The target was a CTAG/Pcc1 family protein from Mycenaceae, possibly a single domain of it. Its site was a mostly helical surface, where a hydrophobic patch lay among charged and polar side chains. The binder was a nanobody, numbered here sequentially rather than by an antibody scheme. All structures were models, and the effect of each change on binding was computed, not measured.

Target sequence: MSSDPDWHTITIRIPFASAKHALIAMQAIQVDAELQPHAVKRTLSVEEDVLIATFDTLTVRLARLTVNSFLENVDLVVRTLQEFGPQADHRPS

Starting nanobody: QLQLVESGGGLVQAGGSMRLSCAASRNIRNLVMGWHRQAPGKQRELVAKIIGDLPSYADSVKGRFTISRDNTKNTVYLQMNSLKVEDTAVYYCAAERISSRAEYWGQGTQVTVSS

Backbone model:
Amino acid sequence: MSSDPDWHTITIRIPFASAKHALIAMQAIQVDAELQPHAVKRTLSVEEDVLIATFDTLTVRLARLTVNSFLENVDLVVRTLQEFGPQADHRPS
Amino acid sequence: QLQLVESGGGLVQAGGSMRLSCAASRNIRNLVMGWHRQAPGKQRELVAKIIGDLPSYADSVKGRFTISRDNTKNTVYLQMNSLKVEDTAVYYCAAERISSRAEYWGQGTQVTVSS
Repeated sequence: MSSDPDWHTITIRIPFASAKHALIAMQAIQVDAELQPHAVKRTLSVEEDVLIATFDTLTVRLARLTVNSFLENVDLVVRTLQEFGPQADHRPS
Repeated sequence: QLQLVESGGGLVQAGGSMRLSCAASRNIRNLVMGWHRQAPGKQRELVAKIIGDLPSYADSVKGRFTISRDNTKNTVYLQMNSLKVEDTAVYYCAAERISSRAEYWGQGTQVTVSS
């Protein structure tokens, strides 16, 4: 359905400090079900340290609303991860 | 809507161990889960929290307590080892949904550590 010419597709790539952080962010942002599955489809994945979000929406307005909500959630997760300290540290060489 | 029920509390001798469980009524995969405690006459304090599989602990319990989760059972655990009298408190399970800032709390379970 994402290749249907009537849908709007947006892909966003968000780098994190590590693959572990990117995976945690993906899990914290995932929802159990789409509220409007007929009009919005969001796919989350992680490649290396990058969270990848692909949005397919029926309207540009839905794309903007859904992307903005996602970015707000990314900001919240990034701030939350800063509270999880030394367990994620890397030794500088 | 999300209900959290703690169990496993009770009386334990100092130096002993105890495991608390928190059963959730719904899927907890995407939530920040945590344990807080409140001793008599004191403010409630964070003990441990977990996001995904990354735990964080209060300094007073590091090395002695372990938080874990089993998403298939919608359950969070707190393994408490080397218990001290000052660990005596009511322990509360808590959950936070980041997207809505919603917080959910259990009723609490009493942990009493005797010397």

At the start, the nanobody's CDR2 gathered K49, I51, L54 and S56 around target F84. I51 and L54 also reached target I24, while K49 formed a salt bridge with target E83. N30 in CDR1 lay against target Q27, and I98 in CDR3 against target L76 and V77. Each design was made from, and compared with, the best one so far, called the working design.

The first change, S56G, removed a small CDR2 side chain that rested on target F84. Predicted binding was about the same, and the working design kept its serine. Glycine only grazed F84, while binder R101 gained a hydrogen bond to target N73. The serine's contact probably contributed little, or the new bond offset its loss.

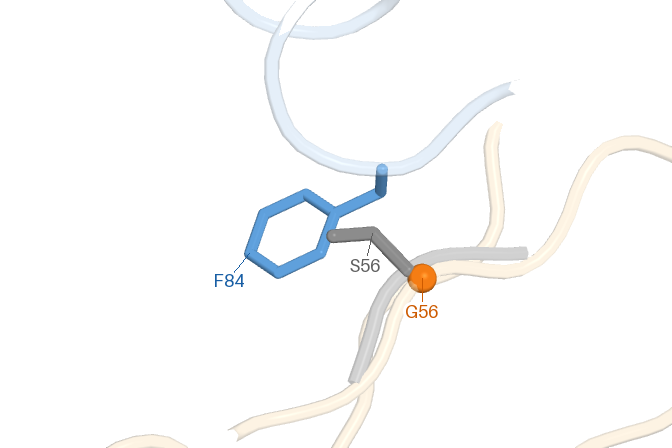
S56G beside target F84, with the old binder laid onto the new pose; close-ups show old side chains in gray, new ones in orange and target residues in blue. Throughout, dashed lines are the polar contacts of just the one model drawn; the text goes by what most predictions agree on, which may be fewer bonds.

N30L/I50V/G52M replaced the asparagine lying on target Q27, an isoleucine at the fringe of target F84, and a glycine in faint contact with target I24 and Q27. This design was predicted to bind worse. L30 stayed on Q27 and M52 met I24 and Q27, but the nanobody shifted. Binder R29, V32 and D53 found contacts with target Q27, F84 and K20, respectively, while I51 and L54 both left I24. The bulky methionine may have displaced better packing than it supplied, although it was not tested alone.

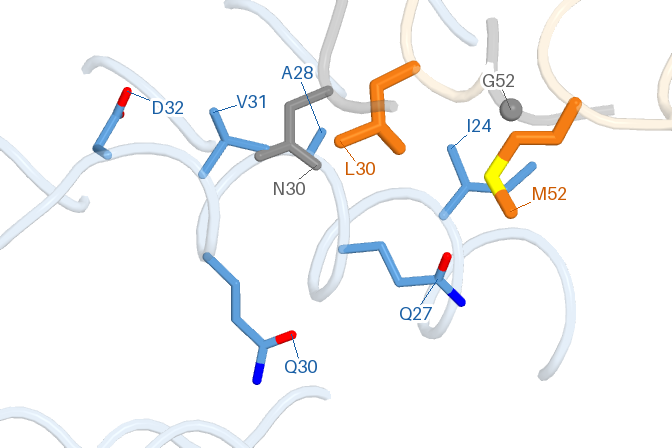
N30L and G52M near target I24, Q27, A28 and V31.

In N30T/D53R/L54I, the outgoing N30 had touched target Q27, D53 had brushed target K20 and I24, and L54 had rested on target I24 and F84. The design ranked far lower, and its position on the target could not be modelled reliably. An arginine near K20 could be repelled, and isoleucine branches closer to the backbone than leucine, but the effects could not be separated.

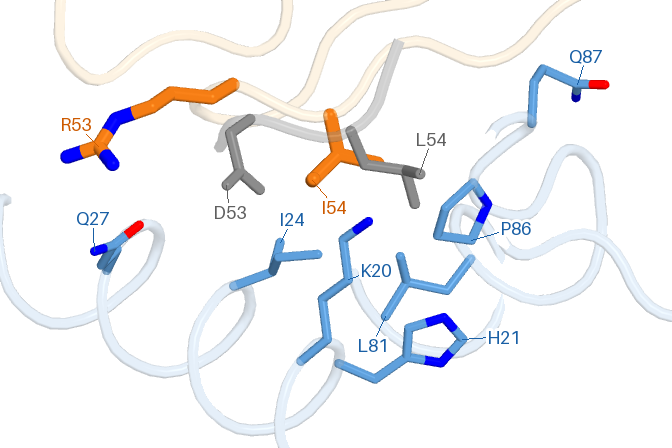
L54I and D53R with target K20, H21, I24 and Q27.

N27K/I98L altered a CDR1 residue with no consistent target contact and the CDR3 isoleucine on target L76 and V77. The pair was predicted to diminish binding greatly. No dependable complex emerged, so contacts offered no explanation. The isoleucine's shape may have mattered, or the new lysine may have disturbed CDR1.

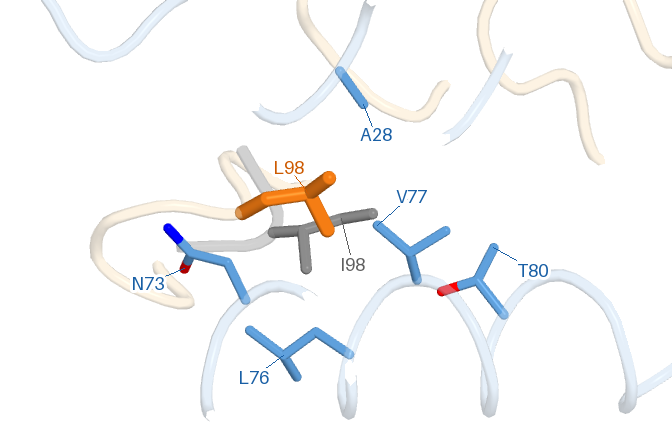
I98L among target N73, L76, V77 and T80.

N27L/K49V changed that same CDR1 asparagine along with the lysine that paired with target E83 and leaned on F84. Predicted binding was much weaker, and the nanobody's placement was uncertain. Valine has neither the charge nor the reach of lysine, which made loss of the salt bridge a plausible cause, though N27L could have contributed.

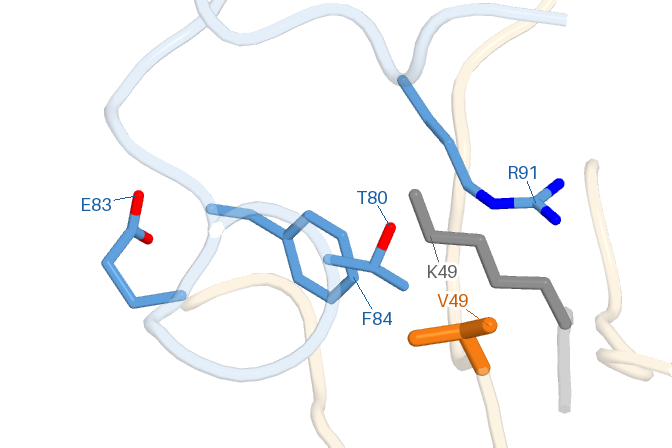
K49V near target T80, E83 and F84.

R101A shortened a CDR3 arginine that made only glancing contact with target L76. The design ranked lower and gave no trustworthy pose. So slight a contact did not explain the result; the arginine may have supported the loop or supplied a useful charge.

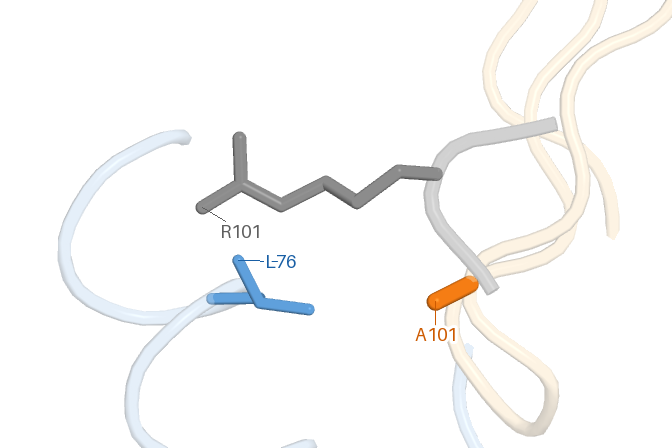
R101A next to target L76.

S56D put an acid in place of the binder's serine on target F84. It was predicted to bind more weakly, even though the aspartate kept the F84 contact and added a hydrogen bond to the backbone of target G85. Bringing a negative charge close to target E83, or partly shielding it from water, probably cost more than the bond returned.

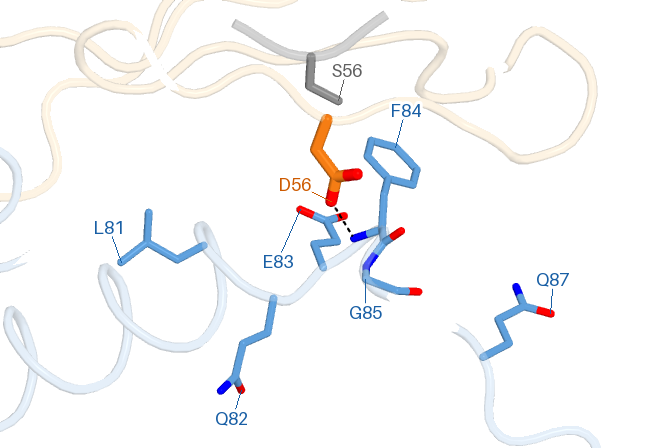
S56D alongside target E83, F84 and G85.

I98F/S99T/R101M reworked CDR3, where I98 sat on target L76 and V77, and S99 and R101 lightly touched target N73 and L76, respectively. The combination was predicted to bind far worse, with no reliable arrangement of the two proteins. Phenylalanine may have been too large for the space, and replacing R101 had already been unfavorable once, but no single change could be blamed.

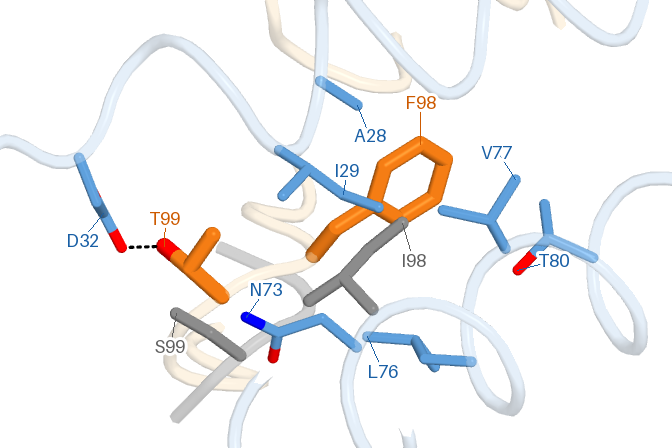
I98F and S99T facing target D32, N73, L76 and V77.

R29A/I51L trimmed a CDR1 arginine that skimmed target Q27 and Q30, and reshaped the CDR2 side chain on target I24 and F84. This design was predicted to bind better and became the working design. A29 still skimmed Q27, while L51 kept both contacts and reached target L81. The pose shifted, bringing binder D53 against target K20 and binder I98 against target T80. The gain may have come from this reseating as a whole, and could not be assigned to either change.

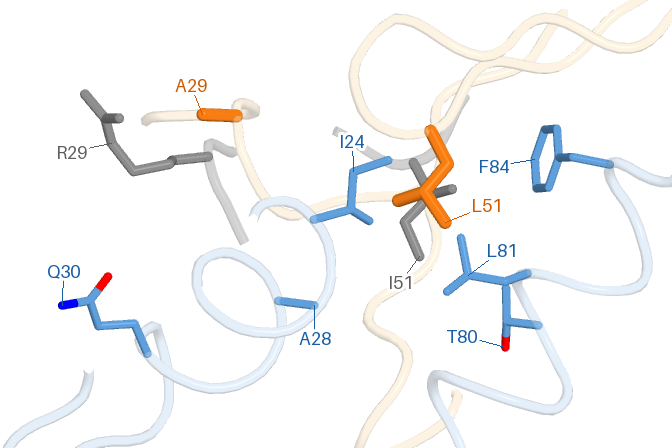
I51L and R29A with target I24, Q30, L81 and F84.

I98T placed a smaller, polar residue where the binder's isoleucine now covered target L76, V77 and T80. The change was predicted to diminish binding. Threonine held on to T80 alone, and a new hydrogen bond from binder S56 to the backbone of target E83 did not make up the difference. The leucine and valine on this target helix apparently needed a hydrophobic partner.

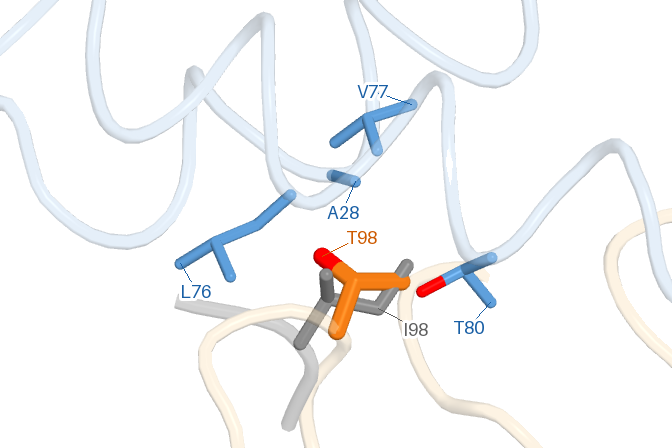
I98T opposite target L76, V77 and T80.

P55T exchanged a CDR2 proline that lay just within reach of target F84 and Q87. The ranking was essentially unchanged, so the change was not adopted. The backbone of T55 formed a hydrogen bond to Q87, but binder L51 left target L81 and binder D53 lost its salt bridge with target K20. Gains and losses seemed to cancel.

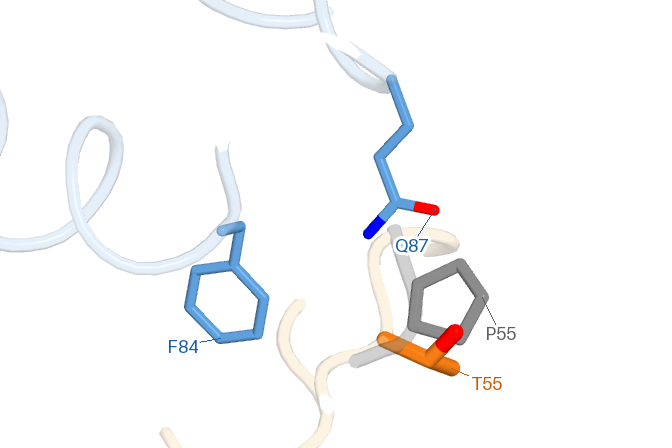
P55T beside target F84 and Q87.

L51I/S56K/S99A replaced the leucine on target I24, L81 and F84, the serine on F84, and a CDR3 serine that now formed a hydrogen bond to target D32. It was predicted to bind about as well as the working design, which stayed in place. I51 made the same contacts as leucine, K56 lay along target E83 and F84, and A99 merely brushed target N73. This suggested that either isomer could serve at position 51 and that the bond to D32 was dispensable.

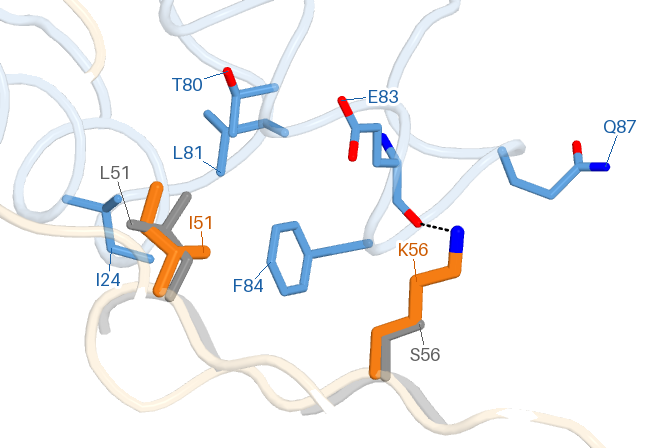
L51I and S56K near target I24, L81, E83 and F84.

K49E/L51P/S56Y changed three binder residues around target F84, of which K49 also paired with target E83 and L51 also touched target I24 and L81. The design ranked far lower and could not be placed with confidence. Each change carried a possible cost: glutamate could repel E83, proline could distort the CDR2 backbone, and tyrosine could crowd F84.

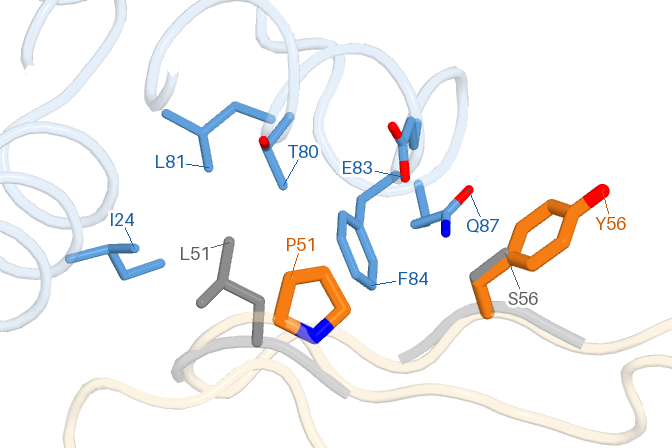
L51P and S56Y, laid onto the earlier design's pose, with target I24, L81, E83 and F84.

K49L/S56F substituted hydrophobic residues for the lysine on target E83 and F84 and the serine on F84. Here the nanobody was predicted to bind much more weakly, and no convincing complex was found. Every design lacking K49 had fared very poorly, consistent with an important salt bridge, although each had carried other changes too.

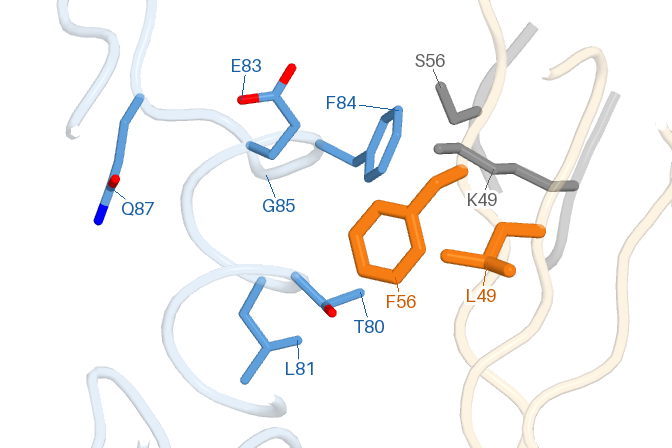
S56F and K49L around target T80, E83 and F84.

S56K, on its own, lengthened the binder side chain resting on target F84. Predicted binding held steady, and the working design was retained. Lysine preserved the F84 contact and formed a hydrogen bond to the backbone of target E83. Since this position tolerated glycine and lysine but not aspartate, charge seemed to matter more than length.

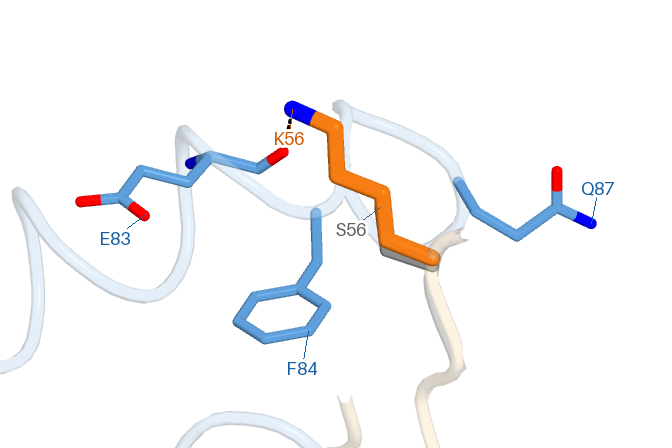
S56K beside target E83, F84 and Q87.

D53L removed the CDR2 aspartate that lay against target K20 and formed a salt bridge with it. The resulting design was predicted to bind worse. Leucine found no lasting contact with the target, which suggested that charge attraction had held this position against the lysine.

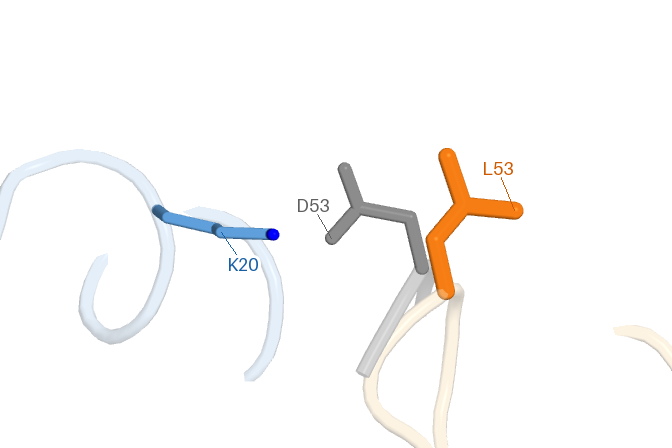
D53L next to target K20.

S99L traded the binder serine's hydrogen bond to target D32 for a larger, nonpolar side chain. It was predicted to boost binding and joined R29A/I51L in the working design. Leucine settled against target N73, while in CDR2 the backbone of P55 formed a hydrogen bond to that of target G85, and S56 formed one to the backbone of target E83. Alanine at position 99 had hardly reached N73, so the longer side chain probably helped by filling space at the interface.

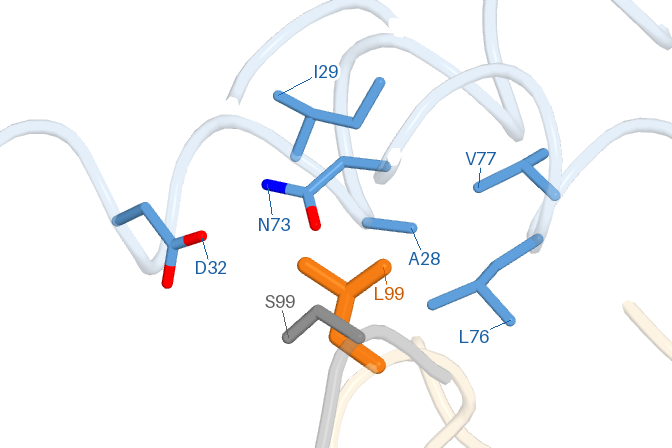
S99L among target I29, D32, N73 and V77.

G52A/P55T/S56K changed a CDR2 glycine that grazed target I24, the proline bonded through its backbone to target G85, and the serine that touched target F84 and bonded to the E83 backbone. The design was predicted to bind more tightly, and all three changes entered the working design. A52 pressed on I24, the T55 backbone bonded to target Q87, and K56 kept the serine's contacts. Binder R101 gained a hydrogen bond to target T80, although binder E96 came close to the like charge of E83. P55T and S56K had each been neutral in an earlier background, so the alanine's methyl group was a plausible contributor, but the changes may have acted together.

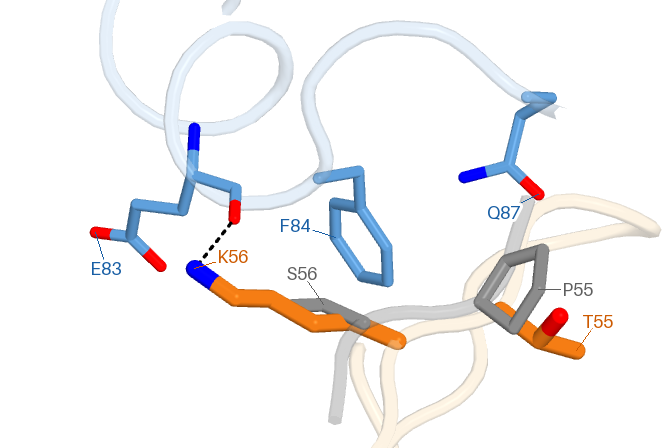
S56K and P55T with target E83, F84 and Q87.

L54T shortened a CDR2 leucine that by now touched target K20, H21, I24, F84 and Q87. This design was predicted to bind far worse. Threonine retained only the contact with F84, and was probably too short and polar to span the two sides of the site as leucine had.

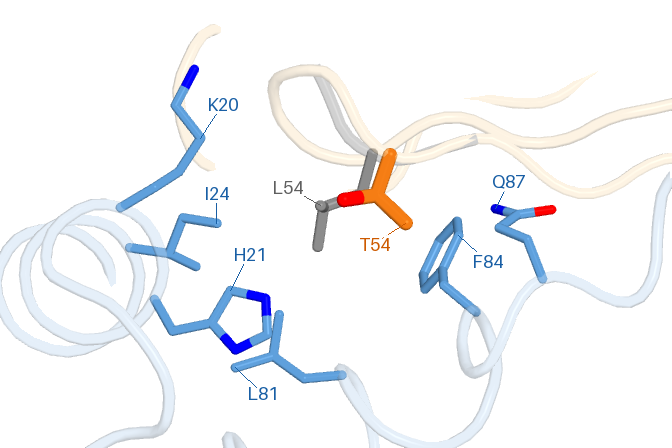
L54T amid target K20, H21, I24, F84 and Q87.

The best design overall therefore carried R29A/I51L/G52A/P55T/S56K/S99L. It ranked far higher than the starting nanobody, and its interface was predicted with moderate confidence.

Final nanobody: QLQLVESGGGLVQAGGSMRLSCAASRNIANLVMGWHRQAPGKQRELVAKILADLTKYADSVKGRFTISRDNTKNTVYLQMNSLKVEDTAVYYCAAERILSRAEYWGQGTQVTVSS

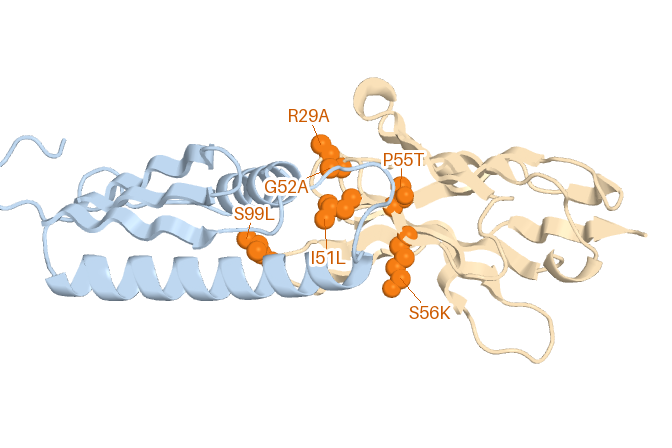
The final complex, with the target in pale blue, the binder in pale orange and side chains that differ from the start as orange spheres.

Taken together, the predictions favored a binder that covered target I24 and F84 with aliphatic CDR2 side chains: leucine at 54 above all, and leucine or isoleucine at 51. Alanine fitted at 52, whereas methionine there belonged to a lower-ranked design. Complementary charges flanked this core, with binder D53 facing target K20 and, on evidence from combined changes only, binder K49 facing target E83. In CDR3, the predictions favored isoleucine at 98 against target V77 and T80, leucine at 99 against target I29 and N73, and keeping arginine at 101.

Binder positions 55 and 56 were more permissive, accepting proline or threonine at the former and serine, glycine or lysine at the latter. The predictions argued against threonine at 54 or 98, an acid at 56, and a hydrophobic replacement for D53. Aromatic residues at 56 or 98 and proline at 51 also looked best avoided, though they appeared only alongside other changes.